Q: The target is a DUF1801 domain-containing protein, with this sequence: MPEPYRAMGERLHALIMGAALALQPALWYGMPAYRKDGAVVMFFRADEYMTFGLTEKANLALEEDAPHQLRPSSWFFNTLDEATEAALEAIVRRAAS

The starting minibinder is: SNRDYKMLMLSKKEEKKLKKKLKGKDEKTFKKIVKKFLSKKTGKKVKSLELLEDEEPPSPDYKNYYVQAEFEDGTKYMLTNLSNQ

Predicted structure:
């Protein structure tokens, strides 16, 4: 794993734990994961890019006017800049609510 | 609490080396190997170490572990996704 993605994974873990006090760290399908009340609600993978994802047990947002039932649950990124951190923090907070 | 552990992610080289040492080892030996590795990497003495098994592994026959280590100075780290398979 390239050095930037290792450091981003360590920072993402801290961001998740700091944003949502109800979460407990876990391991899920070989990935760092986070449980709320025993259910895995989110996870990440640090590889050649960062993947952050929610499970169906998370509080998933629906687009208010969407003509469909799809709920966005995963994001891919290569850098963890200030704007990306803020967006992920908001997603984590809502998903764990 | 498990919430106090900071994530420690290993380099690709470190992961390969540790995985090779852990292959085929029982849990007691697994813990000894990981304690020794962490002490060398951090320069700190490990006070205690626990293995947390992945409850939903990539396959039913595969065991992987979350490792939680507390050091004598009170620092706490966890390592993800280690296996003896």
């Amino acid at each position: 794993m390239p050095e930037p993605y290792r450091a981003m994974g360590e920072r993402l873990h801290a961001l998740i734990m700091g944003a949502a006090l109800a979460l407990q760290p876990a391991l899920w399908y070989g990935m760092p994961a986070y449980r709320k009340d025993g259910a895995v609600v989110m996870f990440f993978r640090a590889d050649e890019y960062m993947t952050f994802g929610l499970t169906e047990k998370a509080n998933l947002a629906l687009e208010e006017d969407a003509p469909h039932q799809l709920r966005p649950s995963s994001w891919f990124f290569n850098t963890l800049d200030e704007a990306t951190e803020a967006a992920l923090e908001a997603i984590v907070r809502r998903a764990a609510s | 609490s498990n919430r106090d552990y900071k994530m420690l992610m290993l380099s690709k080289k470190e992961e390969k080396k540790l995985k090779k040492k852990l292959k085929g080892k029982d849990e007691k030996t697994f813990k000894k190997i990981v304690k020794k590795f962490l002490s060398k990497k951090t320069g700190k003495k490990v006070k205690s170490l626990e293995l947390l098994e992945d409850e939903e592994p990539p396959s039913p026959d595969y065991k992987n572990y979350y490792v939680q280590a507390e050091f004598e100075d009170g620092t706490k780290y966890m390592l993800t996704n280690l296996s003896n398979q």

A: All structures and binding effects discussed here are computed, not measured.

Q: The first step changes binder methionine 7 to leucine, methionine 9 to leucine and glutamate 56 to glutamine. On the target, Met7 touches Glu10, His13 and Pro32; Met9 touches Met1, Arg6, Gly9, Glu10 and Phe44; and Glu56 binds Trp28 and Tyr29. Does this damage the interface?

A: No, predicted binding improves, and this becomes the reference. Leu7 keeps only His13, Leu9 loses Phe44, and Gln56 shifts a hydrogen bond from Trp28 to Tyr29. Binder Leu10 and Glu15 gain hydrogen bonds to the target's Met1 backbone, which may help, but no single replacement can be credited.

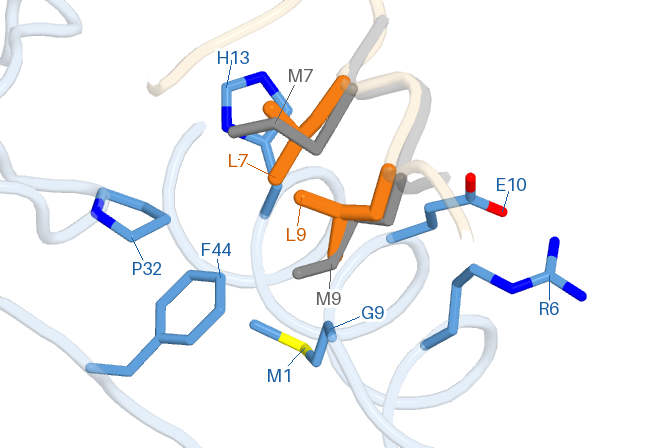
Methionines 7 and 9 to leucine near target Arg6, Glu10 and His13, with old side chains gray, new ones orange and target residues blue. Throughout, dashed lines are the polar contacts of just the one model drawn; the description keeps to bonds found in a majority of the models.

Q: Binder Arg3 hydrogen-bonds to the target backbone at Met17, Ala20, Leu21 and Leu23. Does arginine 3 to isoleucine give a stronger binder?

A: No, it is predicted to be weaker. Ile3 still rests against Met17 and Leu21, but a hydrocarbon side chain cannot donate those hydrogen bonds, which probably explains the loss.

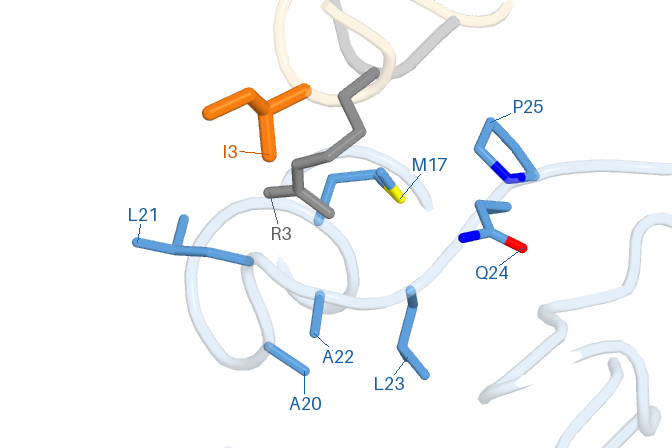
Arginine 3 to isoleucine beside target Met17, Leu21 and Leu23.

Q: Would glutamine 68 to phenylalanine, alanine 69 to valine and tyrosine 77 to asparagine, all at binder strand positions without steady target contact, leave binding unaffected?

A: No, computed binding drops. The new residues make no steady contact either, and binder Leu10 loses its bond to target Met1. The cause may be indirect.

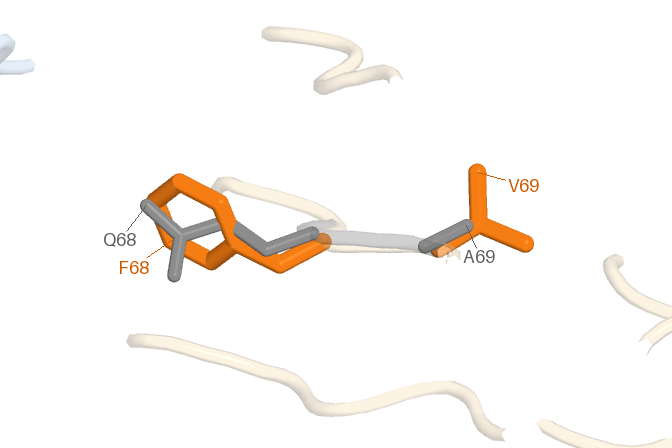
Glutamine 68 to phenylalanine and alanine 69 to valine, with no target residue close enough to draw.

Q: Binder Leu9 lies against target Met1, Arg6, Gly9 and Glu10, and binder Asn64 against target Leu27. What is the net effect of leucine 9 to glutamine with asparagine 64 to phenylalanine?

A: A predicted loss. Gln9 gives up Gly9, and Phe64 meets target Gly30 instead of Leu27. Position 9 may prefer a nonpolar side chain, though either replacement could be responsible.

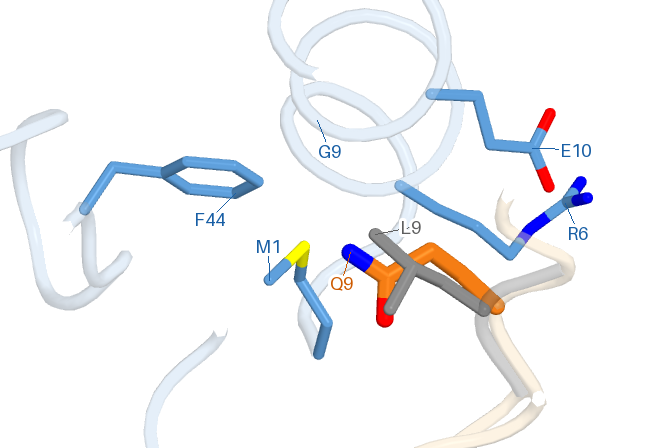
Leucine 9 to glutamine among target Met1, Arg6, Gly9 and Glu10.

Q: Do arginine 3 to serine and asparagine 64 to valine, at those same binder contacts, harm the interface?

A: Yes, binding likely suffers. Ser3 only grazes target Met17, and Val64 only grazes Leu27 and Gly30. Serine seems too short to supply arginine's bonds, although valine may contribute too.

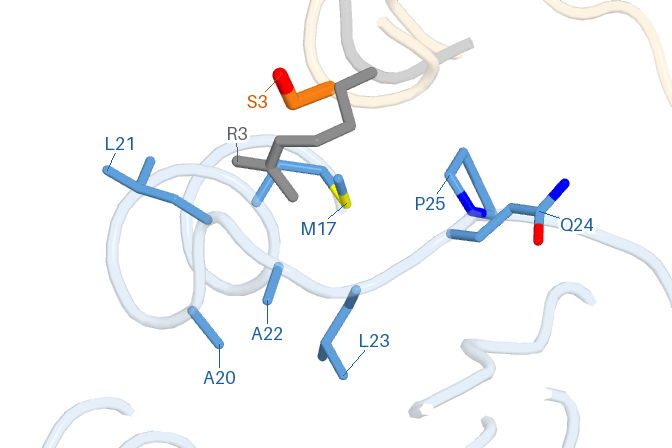
Arginine 3 to serine near target Met17, Leu21 and Leu23.

Q: Binder Asp54 touches target Leu27 and hydrogen-bonds to the backbone of Gly30. Is aspartate 54 to leucine stronger than the reference?

A: No, weaker in the prediction. Leu54 keeps Leu27 but loses the bond, and binder Gln56 and Pro58 lose contacts at target Trp28 and Tyr29. Aspartate may hold this whole loop in place.

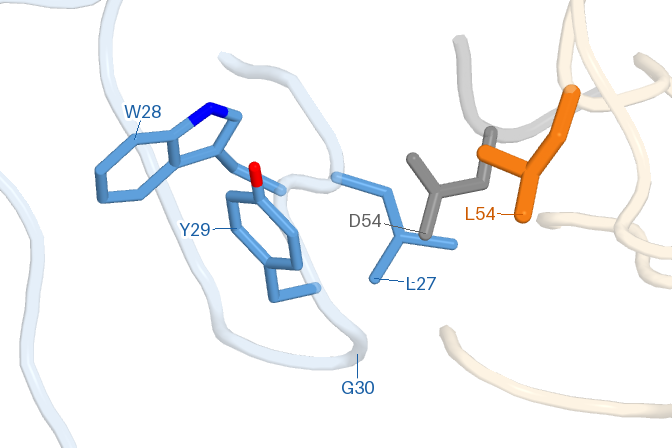
Aspartate 54 to leucine beside target Leu27 through Gly30.

Q: Next come arginine 3 to methionine, leucine 7 to glutamine and lysine 12 to methionine. Arg3 has its backbone bonds, Leu7 touches target His13, and Lys12 touches target Pro2. Is binding unaffected?

A: No, predicted binding falls sharply. No reliable bound arrangement emerges, so new contacts cannot be described. Losing arginine is a plausible contributor.

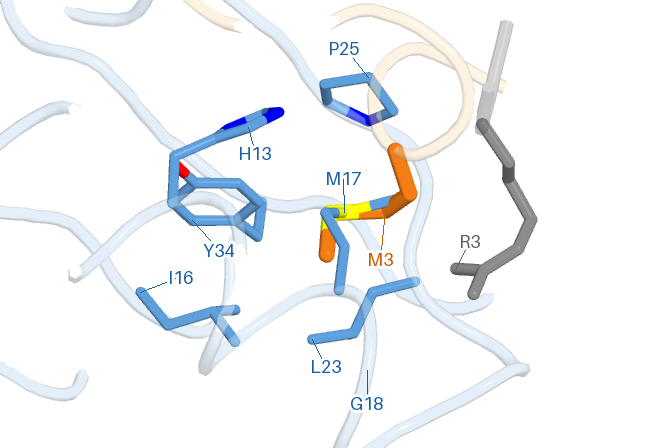
Arginine 3 to methionine, overlaid on the earlier design's pose, near target Met17 and Leu23.

Q: What is the net effect of aspartate 54 to methionine, at the binder's contact with target Leu27 and Gly30?

A: A large predicted loss. Met54 touches Leu27 and Tyr29, but the Gly30 bond goes, as does binder Gln56's side-chain bond to Tyr29. Extra packing apparently cannot replace a well-placed hydrogen bond acceptor.

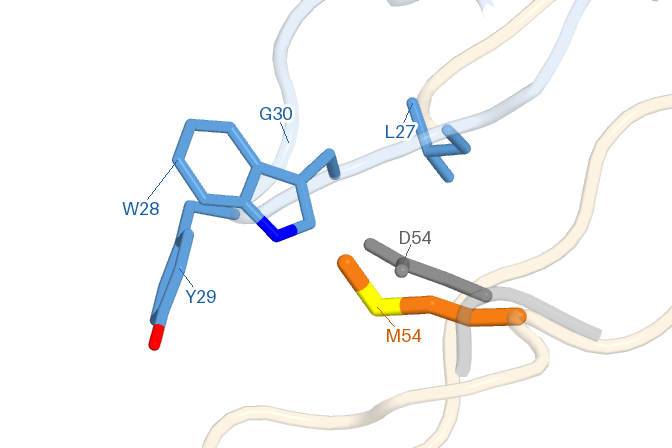
Aspartate 54 to methionine beside target Leu27, Tyr29 and Gly30.

Q: Binder Ser11 only brushes target Met1 and Arg6. Does serine 11 to leucine damage the interface?

A: Yes, binding likely suffers badly, and the complex cannot be modelled with confidence. Leucine might crowd the site or disturb the binder's loop, but the contacts do not settle it.

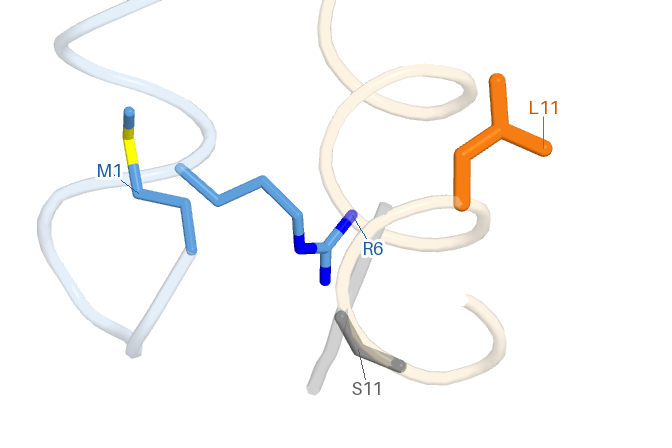
Serine 11 to leucine, overlaid on the earlier design's pose, near target Met1 and Arg6.

Q: Binder Ser59 is a loop residue without steady target contact. Does serine 59 to glutamate strengthen binding?

A: Yes, it is predicted to, and this becomes the reference. Glu59 makes no steady contact either. Binder Met78 gains target Ala26 while other packing is lost, so the contacts offer no clear explanation.

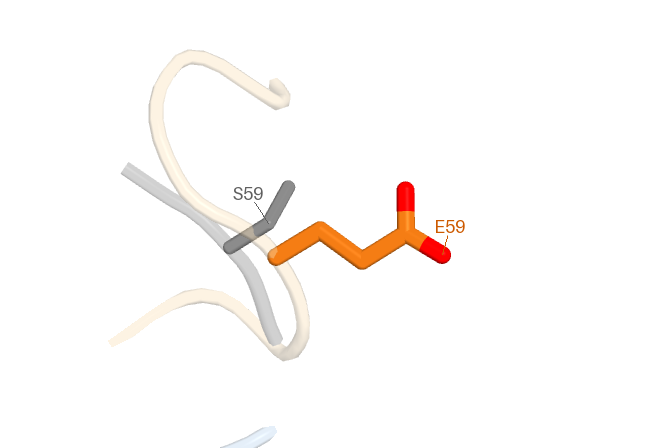
Serine 59 to glutamate, with no target residue close enough to draw.

Q: Binder Asp54 still meets target Leu27 and Gly30. Would aspartate 54 to tyrosine leave binding unchanged?

A: No, computed binding drops steeply. Tyr54 has no steady target contact, and binder Pro58 leaves target Tyr29. The bulky ring probably cannot take up aspartate's position against the backbone.

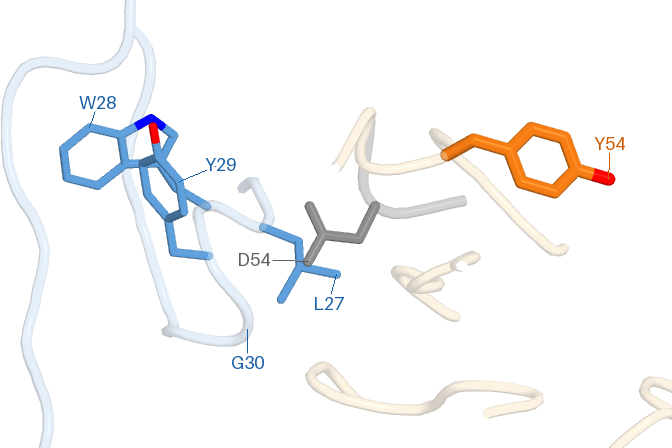
Aspartate 54 to tyrosine near target Leu27 through Gly30.

Q: Binder Gln68 has no steady contact, and binder Thr80 touches target Leu27. What is the net effect of glutamine 68 to phenylalanine with threonine 80 to isoleucine?

A: A predicted gain, and the pair enters the reference. Phe68 meets target Pro25, Ile80 spans Leu27 and Pro32, and binder Asp54 adds a bond to the Tyr29 backbone. Better coverage of this nonpolar surface is the likely reason. Phe68 also appeared in an unfavorable step, so its own contribution is uncertain.

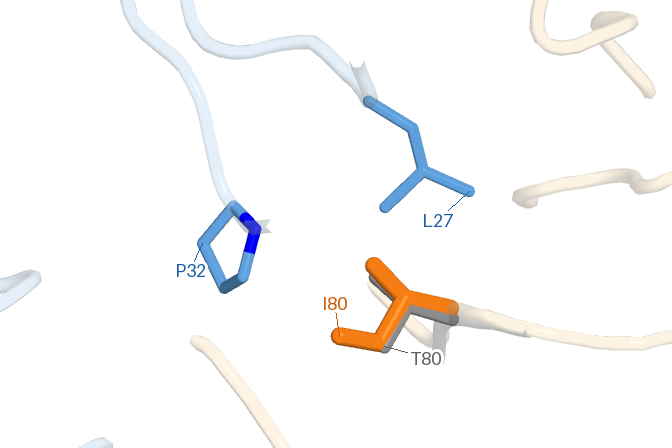
Threonine 80 to isoleucine beside target Leu27 and Pro32.

Q: Do tyrosine 62 to valine and isoleucine 80 to threonine hurt binding? Binder Tyr62 has no steady contact, while Ile80 covers target Leu27 and Pro32.

A: Yes, the predicted damage is large. Thr80 loses Pro32, and binder Asp54 loses target Trp28 and its Tyr29 bond. This fits a useful role for isoleucine, though Val62, also without steady contact, could act indirectly.

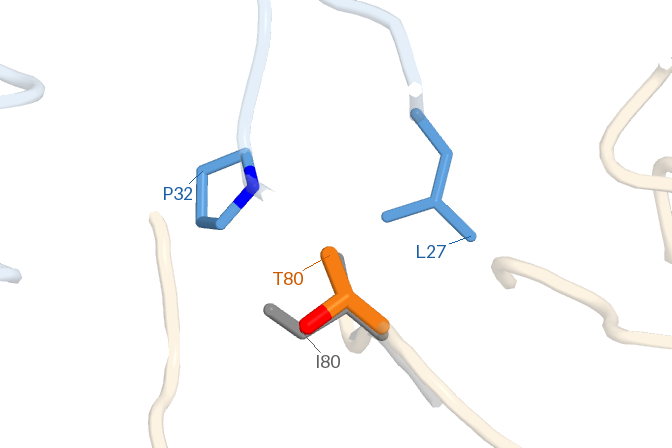
Isoleucine 80 to threonine beside target Leu27 and Pro32.

Q: Binder Lys12 and Glu15 skim target Glu3 and Met1, respectively, while binder Asn81 touches target Leu27 and bonds to Gly30. Do lysine 12 to alanine, glutamate 15 to arginine and asparagine 81 to tyrosine give a stronger binder?

A: No, a far weaker one is predicted. Ala12 has no steady contact, Arg15 skims Met1, and Tyr81 keeps Gly30 but loses Leu27. Binder Asp54 loses both its bonds to the target backbone, perhaps displaced by tyrosine, though the replacements cannot be separated.

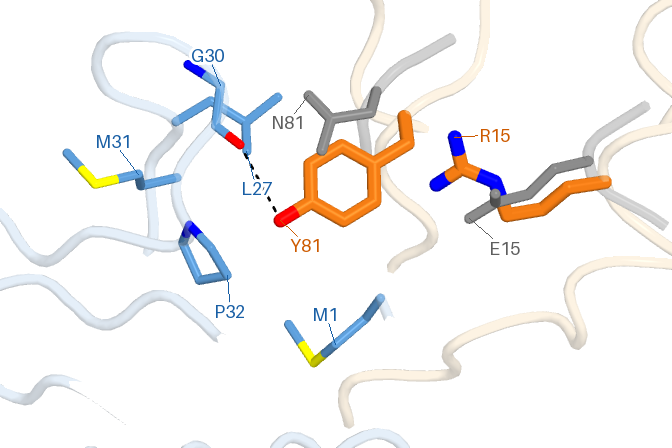
Asparagine 81 to tyrosine and glutamate 15 to arginine, with target Met1, Leu27 and Gly30.

Q: Binder Leu10 brushes target Arg6, and binder Asp54 bonds to target Tyr29 and Gly30. Is binding unaffected by leucine 10 to tyrosine with aspartate 54 to glutamine?

A: No, modelled binding drops heavily. Tyr10 gains a backbone bond with target Met1, but Gln54 keeps only Leu27, and binder Lys41 comes near the like-charged target Arg6. Polarity alone may not suffice at 54, though Tyr10 could share the blame.

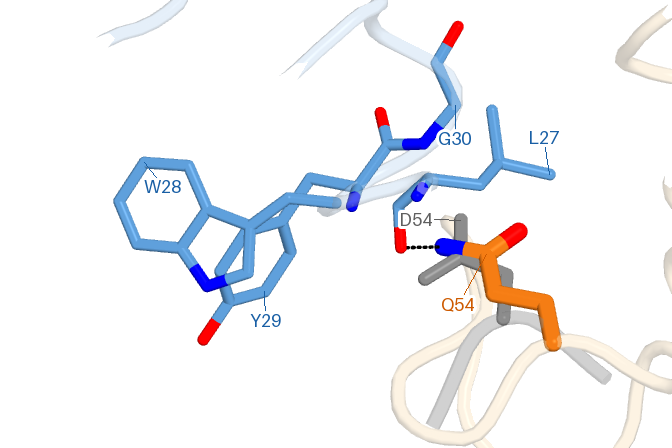
Aspartate 54 to glutamine beside target Leu27 through Gly30.

Q: Binder Asn2 touches target Pro25 and bonds through its backbone to Gln24; binder Tyr5 bonds likewise to target His13. What is the net effect of asparagine 2 to arginine with tyrosine 5 to phenylalanine?

A: A predicted loss. Phe5 keeps the His13 bond, while Arg2 keeps Pro25 but loses the Gln24 bond. That may matter, although neither replacement appears alone.

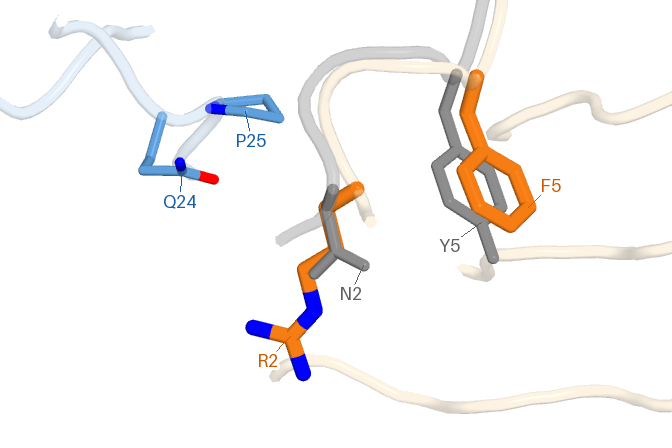
Asparagine 2 to arginine and tyrosine 5 to phenylalanine, with target Gln24 and Pro25.

Q: Which design is best overall?

A: It carries Leu7, Leu9, Gln56, Glu59, Phe68 and Ile80, and is predicted to bind far better than the start, with a confidently modelled interface: SNRDYKLLLLSKKEEKKLKKKLKGKDEKTFKKIVKKFLSKKTGKKVKSLELLEDEQPPEPDYKNYYVFAEFEDGTKYMLINLSNQ

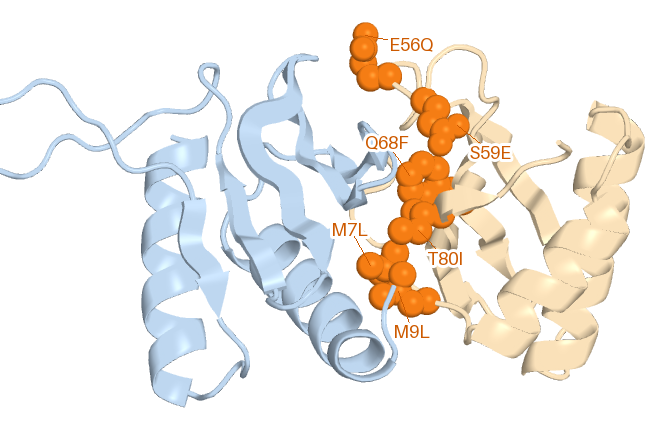
The final complex, with the target pale blue, the binder pale orange and side chains that differ from the start as orange spheres.

Q: What does this target want from a binder?

A: The predictions favor side chains that hydrogen-bond to its exposed backbone: binder Arg3, a long donor, at target Met17, Ala20, Leu21 and Leu23, and binder Asp54, a short acceptor, at target Tyr29 and Gly30, supported by the binder's polar Gln56 and Asn81.

They also favor nonpolar packing, though that evidence comes from combined replacements. Binder Leu7 and Leu9 lie on the target's first helix, while binder Tyr66, Phe68, Met78 and Ile80 cover target Pro25 through Leu27 and Pro32. Glu59 is favored for reasons that remain unclear.

They argue against trading Arg3 or Asp54 for hydrophobic bulk, and against putting leucine in place of the binder's small Ser11.